# Side-chain replacements in an antibody Fv against a DUF2623 family protein

The site on this DUF2623 family protein from Enterobacterales poses a problem of mixed chemistry. Leucine, isoleucine and phenylalanine offer greasy surface, but they lie among glutamines, serines and backbone groups that need hydrogen-bond partners once water is displaced.

Target: MSNFFGMGLIAGINSQEPYSSQHITRYCEDFRRGYVIGYTHSLMQLSGDSELVTRVAGSLTQKYGLNKETMMEIYTEFQQDSSVSSFISGYTAAA

Starting Fv: VH: EVQLQQSGAELVRPGASVKLSCKASGYTFTERPMHWVKQTPVHGLEWIGAISLGRGLIVYNQKFKGKATLTADISSTTAYMELRSLTSEDSAVYFCISKNPLGTEDYWGQGTTLTVSS VL: DIVMTQSPSSLAVSAGEKVTLSCKSSQSLLSKLLGYNALAWYQQKPGLSPTLLIYWASNRHSGVPDRFTGSGSGTDFTLTITSVQAEDLAVYYCKQYSKGHTFGGGTKLEIK

Backbone model:
């Protein structure tokens, strides 16, 4: 009965400082995807800045070794005002 | 138990600056952003901004950029809001608020009344 | 920016009556991925700080009486008080927290 995506989601929402690239390696890919989504969801509520949020999503996707295209599709489908260029900018800068 | 203790009422002259404080206790200070809200009879409640030490981020409502500056001191668990170039429109009650990230808990300070008068 | 509109601005009712307060947002507050609306209701009694009444549009905060019900989704939200009591004299604010934070203008409830 494990929901690693949901566990990651809650952990991400509750994080202020994001997990380090070393620490996140303890968790499976489903957890890491949930974590990035939860972290940026909370950041959007705080900041109201979709460009920042989408750029952070790209950055964490790269740092956590997540599939770029899968994560990019999530943000462009489910987050208002997100842009491919902001996501790619964050992803590329973290490389 | 989370508690927010705000500084006392202020009476200041137009053109001056004031720095309001909000002492937090009962939680790990860096785990929650501190929000600030202005209340007037005309506008009701208005969100000013928030400081998140854990994210390294300070955010402002566009209306209050240039007016308000948010800071915090981790060692004293105290958040501050400085209001500059005061006018009578800045006369209000100001609240600090600690919210959990899920939005299921709010703790409000008691409010600080600021009166800007010649 | 998300605009929040509350109506009515004020009303007066007799104790025991049902009241419905409206809150509308200019943009949807529903997180389709997370399955909740980022909308809260606050109660502010005279001379006191606001207190959280409802979170996620419909969840009562701890200690809030059953007569308070939040409902709605997307852009249209209501707060219903099914049997108003004298202690419910307050201003009621809605607030969105989907994208930054924005309060509605408030609804003042008076008891005749």
């Amino acid at each position: 009965m494990s929901n690693f995506f949901g566990m990651g989601l809650i952990a991400g929402i509750n994080s202020q400082e994001p997990y380090s690239s070393q620490h996140i390696t303890r968790y499976c890919e489903d957890f890491r995807r949930g974590y990035v989504i939860g972290y940026t969801h909370s950041l959007m509520q705080l900041s109201g800045d979709s460009e920042l949020v989408t750029r952070v999503a790209g950055s964490l996707t790269q740092k956590y070794g997540l599939n770029k295209e899968t994560m990019m599709e999530i943000y462009t489908e489910f987050q208002q005002d997100s842009s491919v260029s902001s996501f790619i900018s964050g992803y590329t800068a973290a490389a | 138990e989370v508690q927010l203790q705000q500084s006392g009422a202020e009476l200041v002259r137009p053109g001056a600056s004031v720095k309001l404080s909000c002492k937090a206790s009962g939680y790990t200070f860096t785990e929650r952003p501190m929000h600030w809200v202005k209340q007037t009879p005309v506008h009701g409640l208005e969100w000013i901004g928030a400081i998140s030490l854990g994210r390294g981020l300070i955010v402002y409502n566009q209306k209050f950029k240039g007016k308000a500056t948010l800071t915090a001191d981790i060692s004293s668990t105290t958040a501050y809001m400085e209001l500059r170039s005061l006018t009578s429109e800045d006369s209000a009650v100001y609240f600090c608020i600690s919210k959990n990230p899920l939005g299921t808990e709010d703790y409000w300070g008691q409010g600080t009344t600021l009166t800007v008068s010649s | 920016d998300i605009v929040m509109t509350q109506s009515p601005s004020s009303l007066a009712v007799s104790a025991g009556e049902k009241v419905t307060l409206s809150c509308k947002s200019s943009q949807s507050l529903l997180s389709k991925l997370l399955g909740y609306n980022a909308l809260a209701w606050y109660q502010q009694k005279p001379g006191l700080s606001p207190t959280l009444l409802i979170y996620w549009a419909s969840n009562r905060h701890s200690g809030v009486p059953d007569r308070f019900t939040g409902s709605g989704s997307g852009t249209d939200f209501t707060l219903t008080i099914t049997s108003v009591q004298a202690e419910d004299l307050a201003v009621y604010y809605c607030k969105q927290y989907s994208k930054g934070h924005t309060f509605g203008g408030g609804t003042k409830l008076e008891i005749k």

All structures and binding outcomes here are predictions, with no affinity measurements behind them. H: and L: mark the binder's heavy and light chains, numbered sequentially; unprefixed residues belong to the target. Initially, the heavy chain covers I13–Q16 and one side of the Y39–S47 helix, while the light chain reaches H41, Q45, F78 and D81.

## H:R55G and H:G103Y

In CDR-H2, H:R55 hydrogen-bonds to S42 and the S15 backbone and lies against Q16, Y39 and L43. H:G103, in CDR-H3, has no steady contact. The pair is predicted to boost binding and becomes the current lead. H:G55 only grazes Q16 and E17, while H:Y103 packs against Q45. Covering that glutamine with a ring may offset the lost arginine contacts, though neither replacement is isolated.

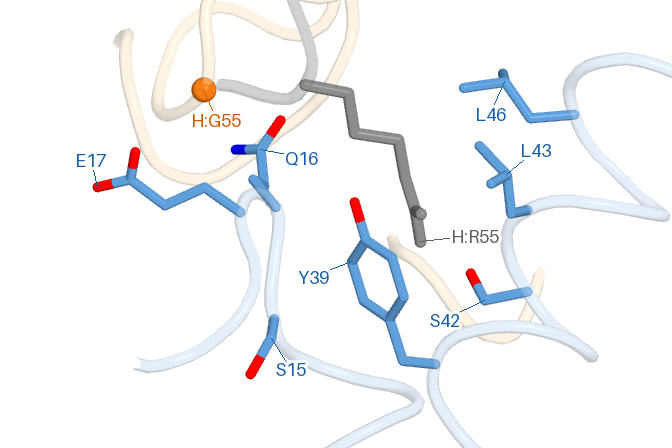
H:R55G near S15, Q16 and S42, with old side chains gray, new ones orange and target residues blue. Only one of the repeated predictions is pictured each time, with dashes for its possible hydrogen bonds; only those that persist from model to model count as bonds in the text.

## H:G55L, L:L33S and L:Y36T

H:G55 skims Q16 and E17. In CDR-L1, L:L33 contacts L9, I37, H41 and F78, and L:Y36 hydrogen-bonds to Q45. The candidate comes out far behind in the prediction, with no reliable binding geometry. Serine plausibly strips away hydrophobic cover, and threonine may be too short to reach Q45.

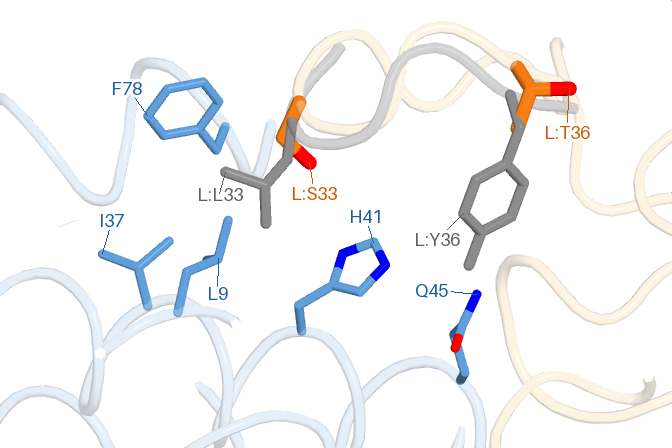
L:L33S and L:Y36T overlaid on the earlier pose, near I37, H41, Q45 and F78.

## H:L57R and L:Y36L

H:L57 brushes L43 and L46, and L:Y36 bonds to Q45. Predicted binding is greatly diminished, and the model settles on no clear pose. Leucine lacks tyrosine's hydrogen-bonding hydroxyl, and arginine would put charge beside a greasy patch.

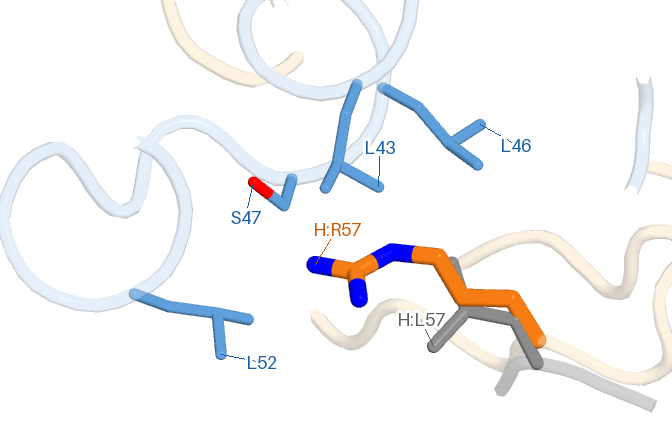
H:L57R overlaid on the earlier pose, near L43 and L46.

## H:P33D, H:L57F and H:Y103W

H:P33 in CDR-H1 rests on Q16, H:L57 lies lightly against L43 and L46, and H:Y103 covers Q45. This combination falls far behind in the prediction and cannot be placed confidently. Buried charge or crowding by larger side chains could be responsible.

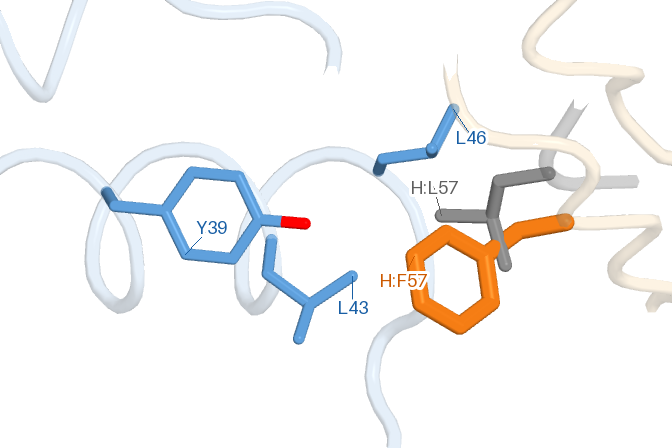
H:L57F near Y39, L43 and L46.

## H:G55R and H:P101R

H:G55 has little contact, whereas H:P101 in CDR-H3 sits against I13 and N14. Together the replacements are predicted to diminish binding. H:R55 recovers its original contacts, and H:R101 meets N14 and Q16. However, H:S52 loses its hydrogen bonds to Q16, suggesting competition around that glutamine.

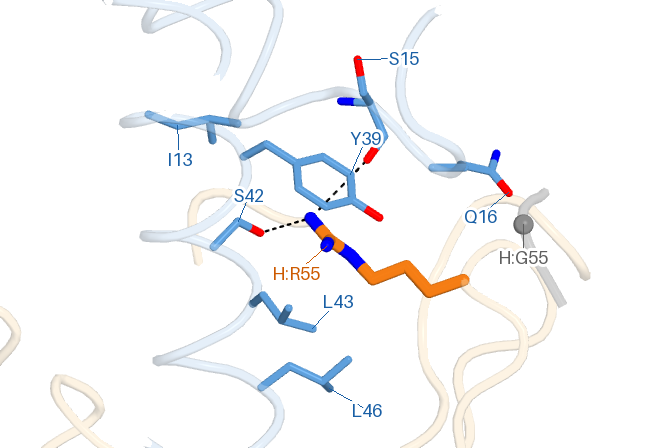
H:G55R near S15, Q16, Y39 and S42.

## H:G55R and H:L102S

H:G55 lies just beside Q16 and E17, and H:L102 packs against I13. Predicted binding is essentially unchanged, so the current lead stays. H:R55 hydrogen-bonds to Y39 and S42, while H:S102 scarcely reaches I13. Polar gains may balance lost hydrophobic contact.

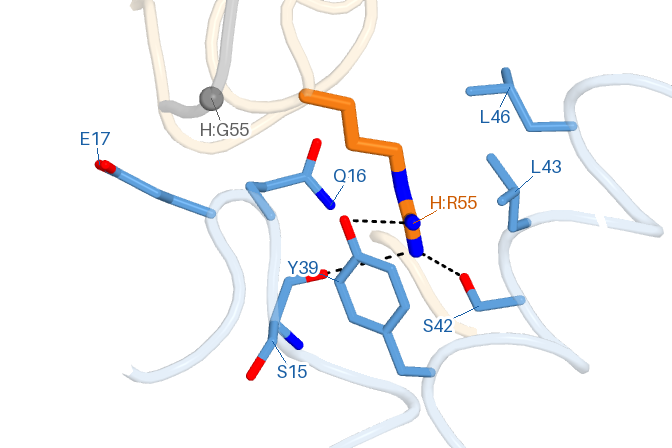
H:G55R near Q16, Y39 and S42.

## H:R32M and L:L34S

H:R32 only brushes Q16, while L:L34 nestles against I13 and H41. The prediction puts this candidate far behind, without a dependable pose. Removing the leucine's nonpolar bulk is a plausible cause, although methionine's part cannot be separated.

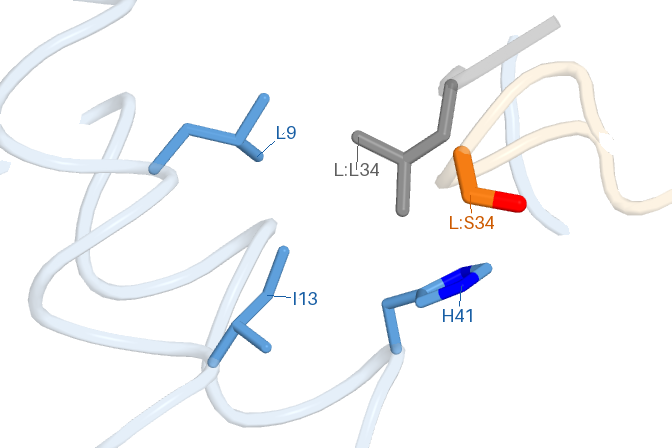
L:L34S overlaid on the earlier pose, near L9, I13 and H41.

## H:L102F, L:Y36H and L:G100L

H:L102 touches I13, L:Y36 bonds to Q45, and L:G100 in CDR-L3 makes backbone-to-backbone hydrogen bonds with M44 and Q45. The set is predicted to diminish binding severely, leaving the pose unresolved. Such close backbone approach may leave no room for leucine, and either new ring could also fit poorly.

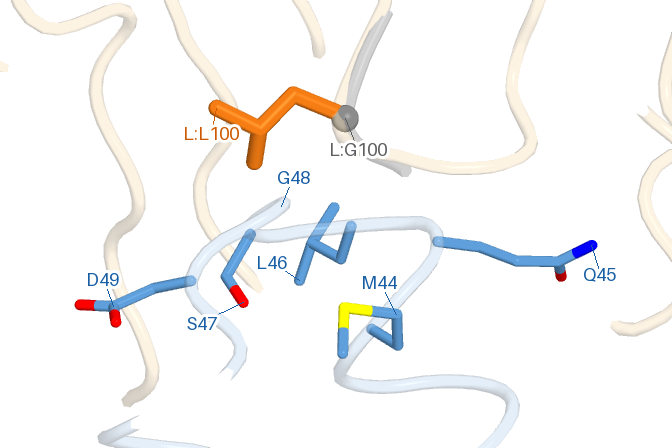
L:G100L overlaid on the earlier pose, near M44, Q45 and G48.

## H:G55R, H:G56S and L:H101N

H:G55 grazes Q16 and E17, H:G56 has no steady partner, and L:H101 just reaches Q45 and L46. The candidate comes out ahead in the prediction, and all three replacements enter the current lead. H:R55 again bonds to S15 and S42, L:N101 bonds to the Q45 backbone, and L:Y36 regains a bond to H41. H:S56 makes no steady contact. The richer polar network probably helps, but the credit cannot be divided.

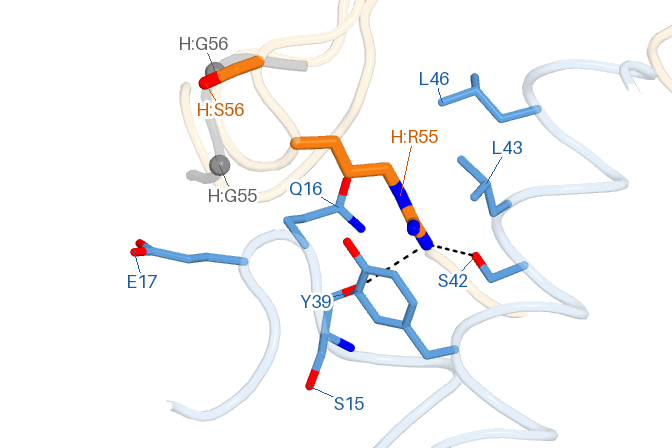
H:G55R and H:G56S near S15, Q16, E17 and S42.

## H:P101R, H:L102S and L:A38D

H:P101 contacts I13 and N14, H:L102 contacts I13, and L:A38 sits at the edge of Q45. These replacements are predicted to diminish binding. H:R101 lies along N14–Q16, and L:D38 bonds to H41 and Q45, but the H:S52–Q16 and L:Y36–H41 bonds disappear. The new bonds may not repay those losses, the thinner cover on I13 and the cost of desolvating aspartate.

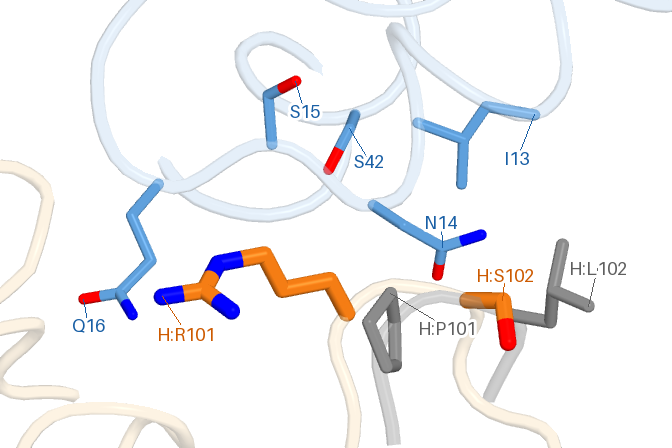
H:P101R and H:L102S near I13, N14 and Q16.

## H:L57Y, H:Y103L and L:Y97L

H:L57 skims L43, L46 and S47. H:Y103 packs against Q45, which L:Y97 touches lightly. The modelled result is far behind the current lead. Yet H:Y57 packs against L46, S47 and L52, and both leucines stay beside Q45. The contacts do not explain the drop; the lost tyrosines may have supported the loops.

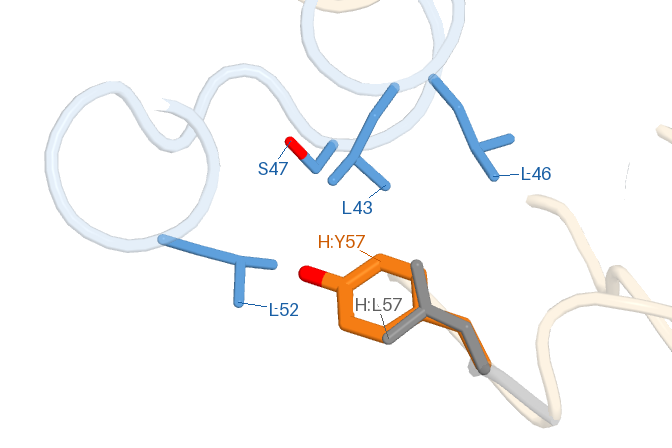
H:L57Y near L46, S47 and L52.

## H:L57V and L:N59T

H:L57 makes only glancing contact, and L:N59 in CDR-L2 has no steady partner. The pair comes out behind in the prediction. H:V57 still grazes L43 and L46, L:T59 remains unengaged, and H:R55 gains a bond to the Y39 backbone. Nothing in these contacts accounts for the decline.

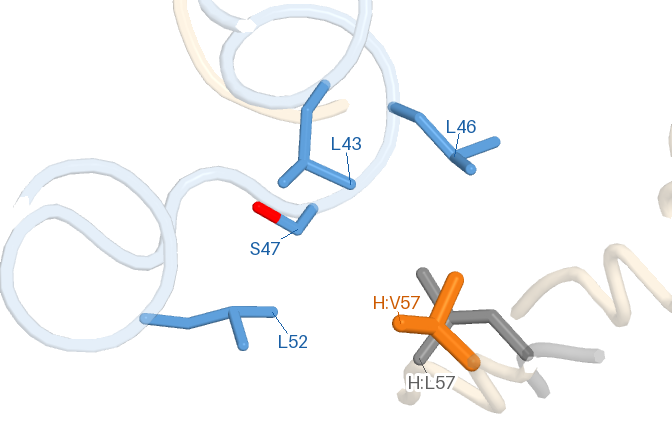
H:L57V near L43, L46 and S47.

## H:Y103H and L:L33E

H:Y103 covers Q45, and L:L33 rests on I37 and F78. The prediction is about level, and the current lead is retained. H:H103 hydrogen-bonds to Q45, while L:E33 keeps only a slight touch on I37. The H:R55–S42 and L:N101–Q45 bonds are lost, but H:R55 bonds to Q16. These exchanges may cancel, and leucine at L:33 appears dispensable in this setting.

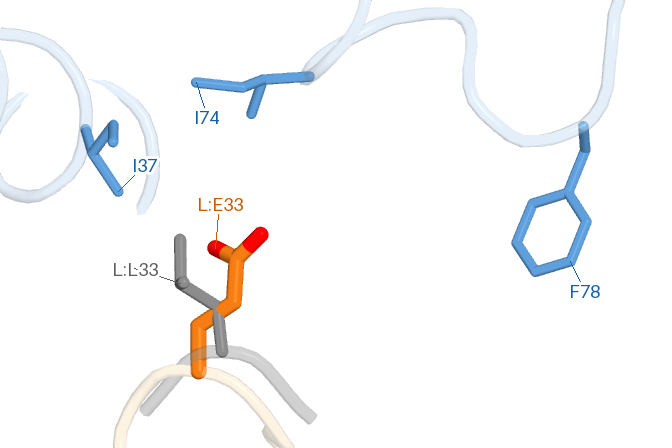
L:L33E near I37, I74 and F78.

## H:E31S and H:P101R

H:E31 lies at the fringe of Q16, and H:P101 contacts I13 and N14. Here the replacements are predicted to diminish binding. H:S31 remains peripheral, and H:R101 extends to Q16. H:S52 again loses its Q16 bond, and H:R55 stops packing against S42 and L43, consistent with crowding around the glutamine.

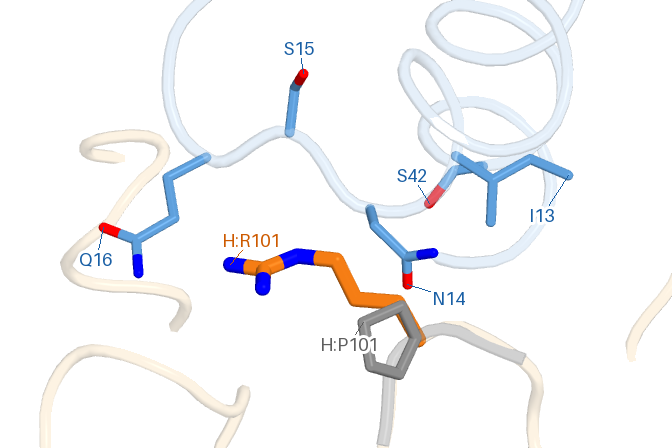
H:P101R near I13, N14 and Q16.

## H:E31S, H:S52D and H:P101R

H:E31 brushes Q16, H:S52 hydrogen-bonds to it, and H:P101 meets I13 and N14. The set is predicted to boost binding and becomes the current lead. H:D52 lies against L46, H:R101 packs on I13 and N14 without extending to Q16, and H:R55 gains a bond to the I13 backbone. Only H:S52D distinguishes this candidate from the preceding one, so it earns the credit in this background. Its negative charge may help organize the two arginines, an inference the contacts alone cannot confirm.

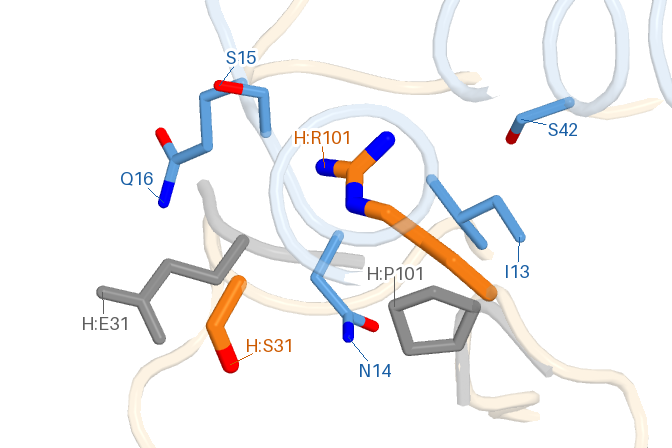
H:P101R and H:E31S near I13, N14 and Q16.

## The resulting design

This last candidate is the overall best, with a confidently modelled interface and predicted binding far ahead of the start. It carries H:E31S, H:S52D, H:G56S, H:P101R, H:G103Y and L:H101N, with H:R55 restored.

Final Fv: VH: EVQLQQSGAELVRPGASVKLSCKASGYTFTSRPMHWVKQTPVHGLEWIGAIDLGRSLIVYNQKFKGKATLTADISSTTAYMELRSLTSEDSAVYFCISKNRLYTEDYWGQGTTLTVSS VL: DIVMTQSPSSLAVSAGEKVTLSCKSSQSLLSKLLGYNALAWYQQKPGLSPTLLIYWASNRHSGVPDRFTGSGSGTDFTLTITSVQAEDLAVYYCKQYSKGNTFGGGTKLEIK

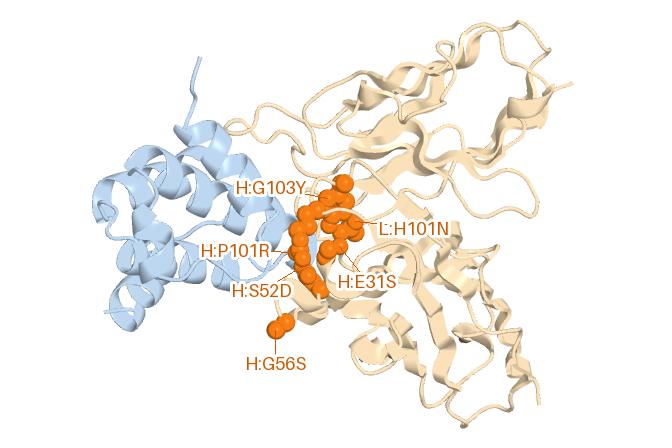
The final complex, with the target pale blue, the binder pale orange and side chains that differ from the start as orange spheres.

## What the predictions favor

Around Q45, the predictions favor tyrosine at L:36 bonding to H41 and Q45, a ring at H:103, and backbone recognition by glycine at L:100 and asparagine at L:101. Lysine at L:99 pairs with D81. Nonpolar side chains at L:34, H:102 and H:59 cover L9, I13 and L46, respectively.

Along I13–E17, the preferred arrangement has arginine at H:55 bonding to the backbone and S42, with H:G54 and H:S56 engaging E17. Arginine at H:101 comes out ahead only alongside aspartate at H:52 and is best avoided without it.

Every candidate that replaces L:Y36, L:L34, L:G100 or H:L57 falls behind, although always with other replacements present. These residues are safest kept, and extra contacts alone do not ensure better predicted binding.